The target is Na(+)-translocating NADH-quinone reductase subunit B from an unclassified Marinobacterium.

Target sequence: MKVTIDQLQSQRPKIHELRLKSFECEHYLVQVTTDQGESLVYADNGKPALFRSQLAAKFPFKGLEVARATLEHQSTYNEMIGLDVGSVEPLVVDISLPDADLS

Starting minibinder sequence: QVFRLEFRVPYKNEKEYTNIATQFVFFIMALEEYLARKSGSSDSEVDPDIEEEDGTIRLTVETEEDPEVQRLIRRFFRRLKRRQ

In silico complex, binder last:
């Protein structure tokens, strides 16, 4: 359910899926799936870890064993605050693994 | 003056927990952007908190007293509960 970046880096579990959850392509949360289940990645300050790019979001996971990386879009700004009506099925696509990105 | 809203949302499994927490975090970010756009400043302070309690998520928002902000927050939680 909840896992910190420090815990992942020290325990080095196999990550079956690293899923980036995107809001407006400007903010990213990270979900990991391990043998222990699905967990939202938290910063060491006790809050969900937030990143401003896909590259930044992948960086803490470089060197860990990651089998699959995906990107999931969340609701738009207007849908989130209730200005737009409607539901859009989340789009999930495969993306490059953390170790595949050089920069 | 600080105003505190607290909501408790049940979850059945880790996927629901993660989805609820994700929606809440992104809602807070959208709310902060909305308030900043409305005030012309980025000084709006919204202090979210997420805690797990035996099959429920406690979602807390502390913010300045503003009826419009409270209405948006309550609307979000109504939407969140309807998805369950």
């Amino acid at each position: 359910m909840k896992v910190t970046i420090d815990q992942l880096q020290s325990q080095r579990p196999k990550i079956h899926e690293l899923r980036l959850k995107s809001f407006e392509c400007e903010h990213y949360l990270v979900q990991v799936t391990t043998d222990q289940g699905e967990s939202l990645v938290y910063a060491d300050n006790g809050k969900p870890a937030l990143f401003r790019s896909q590259l930044a979001a992948k960086f803490p996971f470089k060197g860990l064993e990651v089998a699959r990386a995906t990107l999931e879009h969340q609701s738009t700004y207007n849908e989130m605050i209730g200005l737009d009506v409607g539901s859009v099925e989340p789009l999930v696509v495969d993306i490059s693994l953390p170790d595949a990105d050089l920069s | 003056q600080v105003f505190r809203l607290e909501f408790r949302v049940p979850y059945k499994n880790e996927k629901e927990y993660t989805n609820i927490a994700t929606q809440f975090v992104f809602f807070i970010m959208a709310l902060e952007e909305y308030l900043a756009r409305k005030s012309g400043s980025s000084d709006s302070e919204v202090d979210p908190d997420i805690e797990e309690e035996d099959g429920t998520i406690r979602l807390t928002v502390e913010t300045e007293e503003d009826p419009e902000v409270q209405r948006l927050i309550r609307r979000f939680f109504r939407r969140l509960k309807r998805r369950q």

Every structure and every effect on binding described here came from computation, not experiment.

## Variant 1: M29Q+E52F+F76L

The M29Q+E52F+F76L variant was predicted to bind far worse than the starting design, which remained the current lead. Met29, on the binder's first helix, had rested against the target's Phe23, His27 and Leu50, while binder Glu52 only grazed the target and Phe76 had no steady contact. The variant could not be placed reliably on the target. A polar glutamine may suit that largely hydrophobic patch poorly, but any of the substitutions could have been responsible.

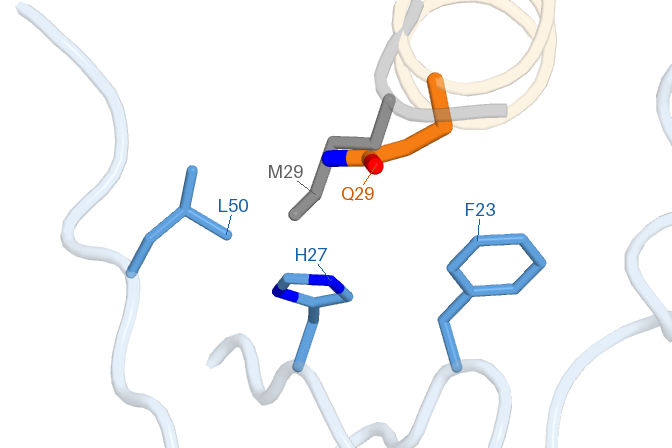
M29Q, overlaid on the earlier design's pose beside target Phe23, His27 and Leu50, with the old side chain gray, the new one orange and target residues blue. The close-ups each come from a single predicted structure, whose polar contacts are dashed; the text counts only contacts that most of the models share.

## Variant 2: P48Y

P48Y far outperformed the starting design in the prediction and became the current lead. Pro48, in the binder's second strand, had only brushed the target's Lys47. Tyrosine lay against that lysine and formed a backbone hydrogen bond with it. Proline lacks a backbone NH and constrains strand geometry, so removing it may have mattered as much as adding the ring. Binder Ile50 also gained contact with target Pro48, and binder Tyr17 with target Lys2.

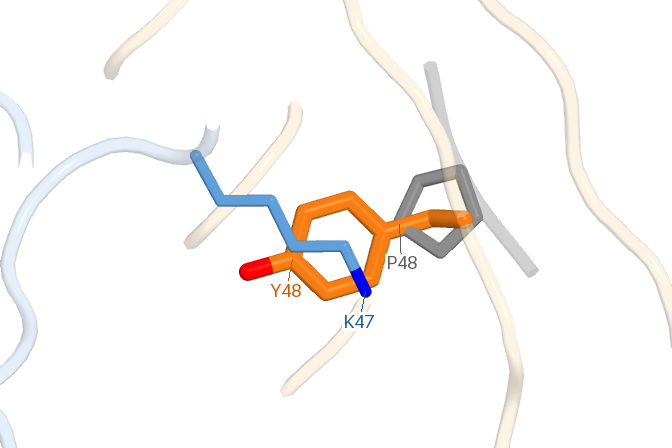
P48Y beside the target's Lys47.

## Variant 3: K15R

With K15R applied, binding was expected to stay about the same, and the lead was kept. Lys15, on the binder's first helix, had hardly reached the target's Glu38, whereas arginine formed a salt bridge with it. Such pairs often yield little, because both charges give up favorable contact with water.

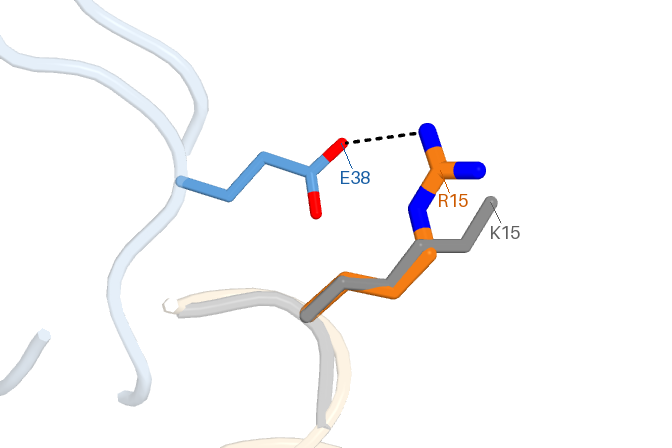
K15R beside the target's Glu38.

## Variant 4: Q23R

The Q23R variant was predicted to bind about as well as the current lead and was not adopted. Gln23, on the binder's first helix, had hydrogen-bonded to the target's Gln74. Arginine gave that up and only skimmed target Ser75 and Met80, suggesting that the bond contributed little.

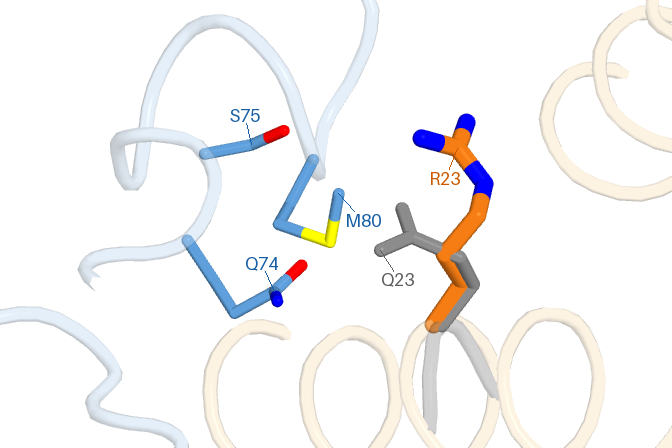
Q23R with the target's Gln74, Ser75 and Met80.

## Variant 5: F26Y+E33D+R83A

F26Y+E33D+R83A fell short of the current lead in the prediction. Binder Phe26 had nestled among the target's Lys21, Ser22, Phe23, His27, Leu29 and Gln74. Tyrosine kept most of these neighbors, traded His27 for Met80 and hydrogen-bonded to the backbone of Lys21. Binder Asp33, shorter than the original glutamate, largely withdrew from target Tyr77, and position 83 had no steady contact either way. Binder Thr22 and Gln23 also lost target Gln74. The new hydrogen bond evidently did not offset the costs, whichever substitution caused them.

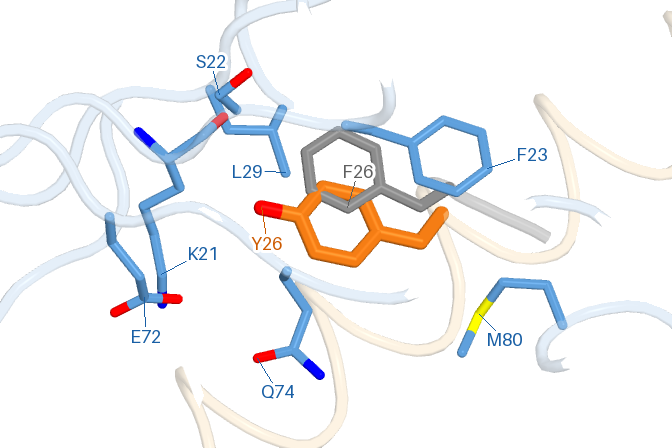
F26Y among target residues including Lys21, Phe23, Leu29 and Met80.

## Variant 6: Y34F

When Y34F was applied, predicted binding was essentially unchanged, so the lead stayed. Tyr34, on the binder's first helix, had leaned on the target's Tyr77 and Ile81, and phenylalanine retained only Tyr77. The ring appeared sufficient here without its hydroxyl.

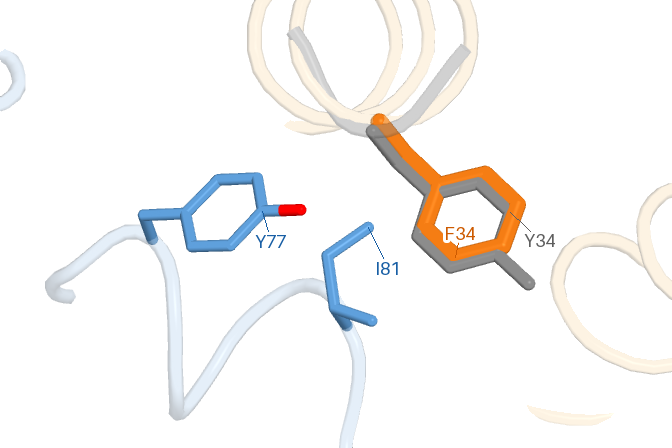
Y34F with the target's Tyr77 and Ile81.

## Variant 7: Q23M+E52L+R75Y

The Q23M+E52L+R75Y variant was predicted to bind worse than the current lead. Binder Met23 exchanged the hydrogen bond to target Gln74 for contact with Met80, and binder Leu52 remained marginal near target Met1. On the binder's second helix, Arg75 had hydrogen-bonded to the backbone of target Gly82, whereas tyrosine lay against Ile81. Meanwhile, binder Phe27 and Ala30 both lost target Met80, so the new hydrophobic contacts may have come at the expense of existing ones.

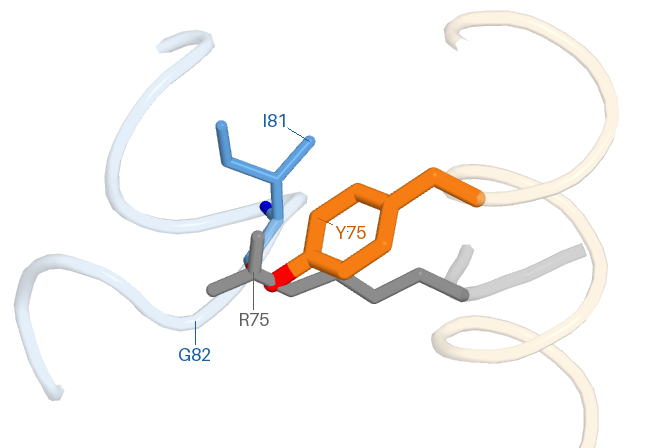
R75Y with the target's Ile81 and Gly82.

## Variant 8: F27I

F27I underperformed the current lead in the model. Phe27, on the binder's first helix, had touched the target's Met80, and isoleucine reached both Met80 and Tyr77. Elsewhere the interface rearranged: binder Gln23 and Phe26 picked up Met80, but binder Met29 lost target Phe23 and binder Tyr17 lost target Lys2. The local contacts did not explain the decline, though a beta-branched side chain may have seated the helix differently.

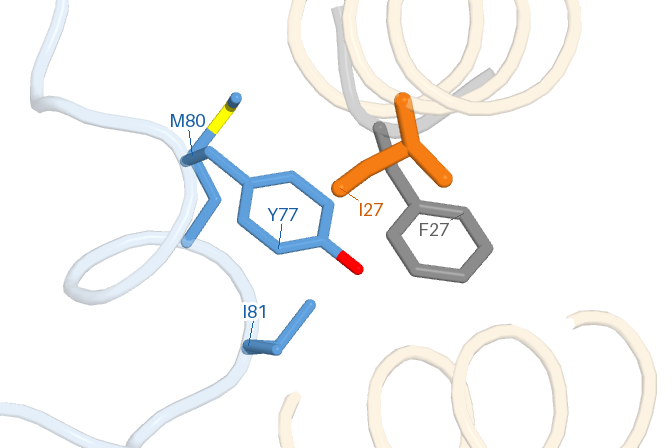
F27I with the target's Tyr77, Met80 and Ile81.

## Variant 9: A30E

With A30E in place, binding was expected to weaken. Binder Ala30 had tucked against the target's Phe23, Tyr77, Met80 and Ile81. Glutamate retained only Phe23 and Met80, and binder Glu33 and Tyr34 both came away from Tyr77. Glu33 also ended up near a like charge, target Glu24. A longer, charged side chain probably fit poorly in this tight, nonpolar space.

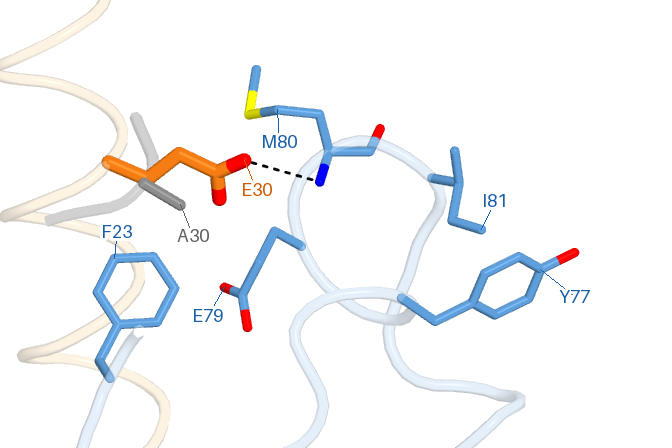
A30E with the target's Phe23, Tyr77, Glu79, Met80 and Ile81.

## Variant 10: E33I+Y34R+R79E

The E33I+Y34R+R79E variant was predicted to bind less well than the current lead. Binder Glu33 had sat close to the target's similarly charged Glu26, and isoleucine removed that pairing while still touching target Tyr77. However, binder Arg34 made only glancing contact with target Tyr77 and Ile81, where the ring had rested. R79E, on the second helix, also removed hydrogen bonds to the backbone of target Glu79 and Met80. These losses may have outweighed any relief from repulsion.

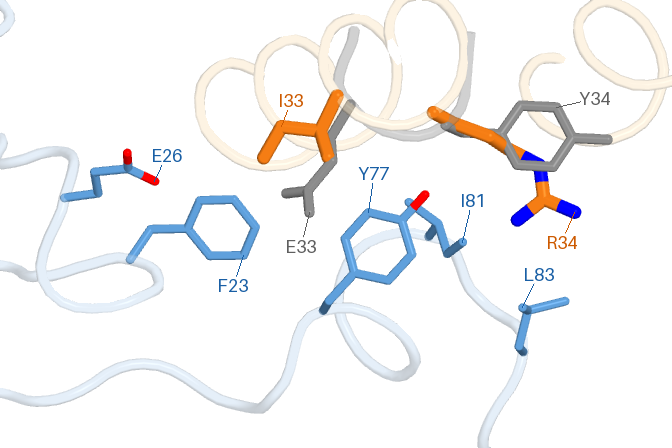
E33I and Y34R with target residues including Glu26, Tyr77 and Ile81.

## Variant 11: M29L+E33R+Y34F

M29L+E33R+Y34F outperformed the current lead in the prediction and replaced it, with P48Y carried along. Binder Leu29 kept methionine's contacts with the target's Phe23, His27 and Leu50. Binder Arg33 turned the like-charge pairing with target Glu26 into a salt bridge while staying against target Tyr77, which binder Phe34 also touched. Binder Phe26 shifted away from target His27 and onto Ser75 and Met80.

Since Y34F alone had been neutral, the charge reversal was a plausible source of the gain: it both removed a repulsion and added an attraction. No variant separated it from M29L, however.

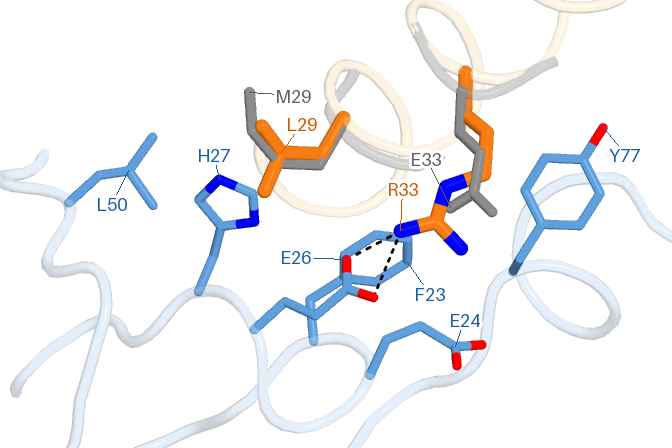
M29L and E33R with target residues including Phe23, Glu26, His27, Leu50 and Tyr77.

## Variant 12: Y17F

When Y17F was applied to the new lead, computed binding held about level, and the substitution was not kept. On the binder's first helix, phenylalanine preserved tyrosine's contacts with the target's Met1 and Lys2 but could not hydrogen-bond to target Tyr42. As at position 34, the hydroxyl seemed dispensable.

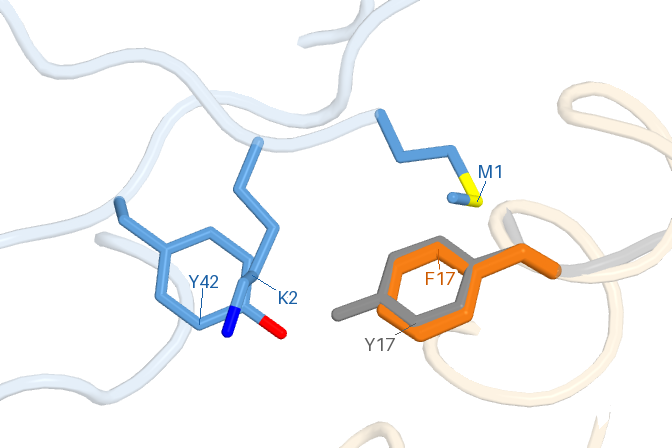
Y17F with the target's Met1, Lys2 and Tyr42.

## Variant 13: F26Q

The F26Q variant was predicted to bind far worse than the current lead. Binder Phe26 had spanned the target's Lys21, Ser22, Phe23, Leu29, Ser75 and Met80, of which glutamine reached only Phe23. Binder Val25 also lost target Leu50, and binder Ala30 lost target Phe23. A new salt bridge between binder Arg33 and target Glu24 did not compensate. The ring apparently anchored this stretch of helix in a way a slim, polar side chain could not.

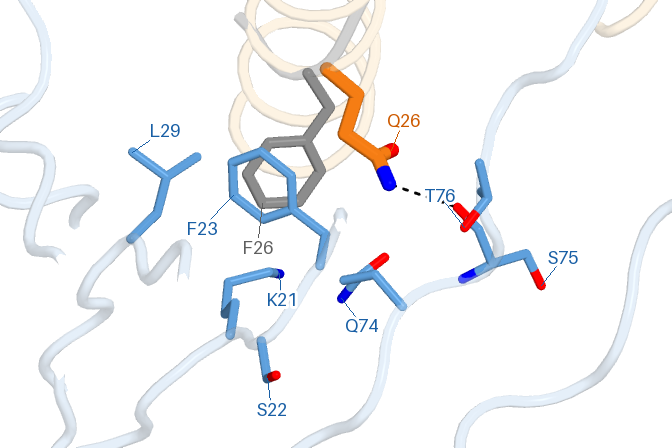
F26Q among target residues including Lys21, Ser22, Phe23 and Leu29.

## Variant 14: F26L

F26L trailed the current lead in the prediction, though by less than F26Q. Leucine touched the target's Phe23, Gln74 and Met80 but lost Lys21, Ser22, Leu29 and Ser75. Binder Ala30 also separated from target Phe23 and Ile81. Hydrophobicity seemed to recover part of the interaction, while filling the site probably required the ring's broad, flat shape.

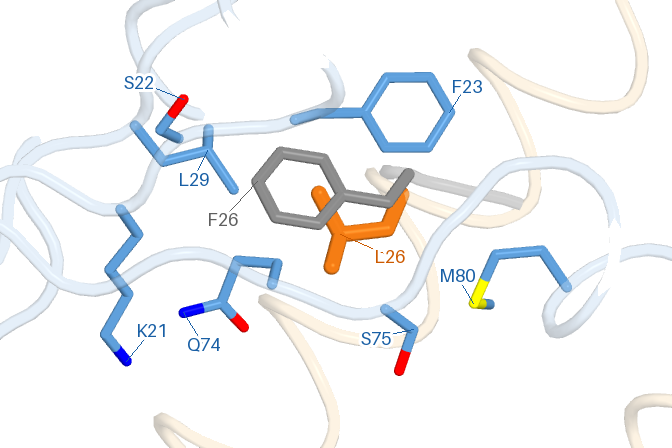
F26L among target residues including Phe23, Leu29, Gln74 and Met80.

## Variant 15: K15R

With K15R applied again, this time to the newer lead, binding was expected to remain about the same. Binder Arg15 once more turned a faint contact with the target's Glu38 into a salt bridge, without clear benefit in either background. The lysine stayed.

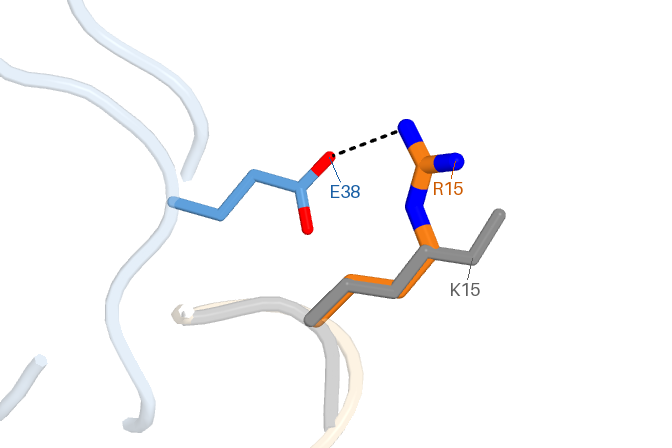
K15R with the target's Glu38.

## Variant 16: R79Q

The R79Q variant was predicted to bind about as well as the current lead and was not carried forward. In this lead, binder Arg79 only skirted the target's Glu79 and Met80, having lost its earlier backbone hydrogen bonds. Glutamine made no steady contact, but there was apparently little left to lose.

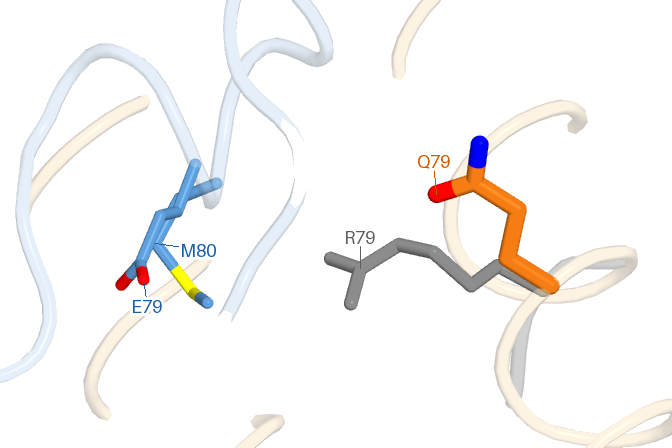
R79Q near the target's Glu79 and Met80.

## Variant 17: T18V+Q23R+F24A

T18V+Q23R+F24A roughly matched the current lead in the model and did not displace it. Binder Val18, similar in shape to threonine, kept the contacts with the target's Gln31 and Leu40 and added Ser39. Binder Arg23 formed a salt bridge with target Glu79, and position 24 had no steady contact before or after. The additions brought no net gain, although opposing effects could have canceled.

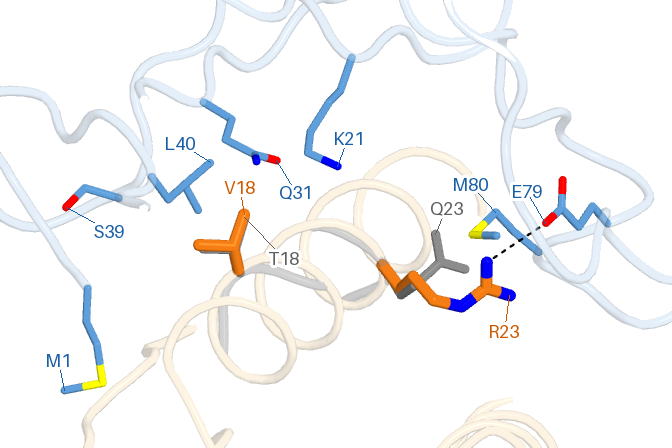
T18V and Q23R with target residues including Gln31, Ser39, Leu40 and Glu79.

## What this target wants from a binder

The best design overall was variant 11, carrying P48Y+M29L+E33R+Y34F. It was predicted to bind far better than the starting design, with a confidently modelled interface.

Final sequence: QVFRLEFRVPYKNEKEYTNIATQFVFFILALERFLARKSGSSDSEVDYDIEEEDGTIRLTVETEEDPEVQRLIRRFFRRLKRRQ

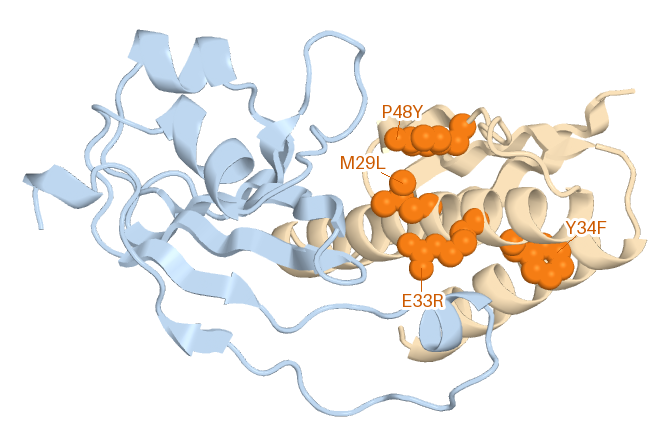
The final complex, with the target pale blue, the binder pale orange and the side chains that differ from the start shown as orange spheres.

The predictions favored a helix with a closely fitted hydrophobic face. On the binder, that meant phenylalanine at 26 against the target's Phe23 and Leu29, phenylalanine at 27 against target Met80, leucine or methionine at 29 by target Leu50, and a small alanine at 30. Aromatic rings at binder positions 17 and 34 served with or without a hydroxyl.

Beyond that face, the predictions strongly favored tyrosine over proline at binder position 48, where the strand could hydrogen-bond to target Lys47. They were also consistent with a positive charge at binder position 33, opposite target Glu26, though that substitution was never tested alone.

The changes to avoid, by these predictions, were a smaller or polar side chain at binder position 26, isoleucine at 27 and a bulky charge at 30. Extra salt bridges from binder positions 15 and 23 offered no clear advantage.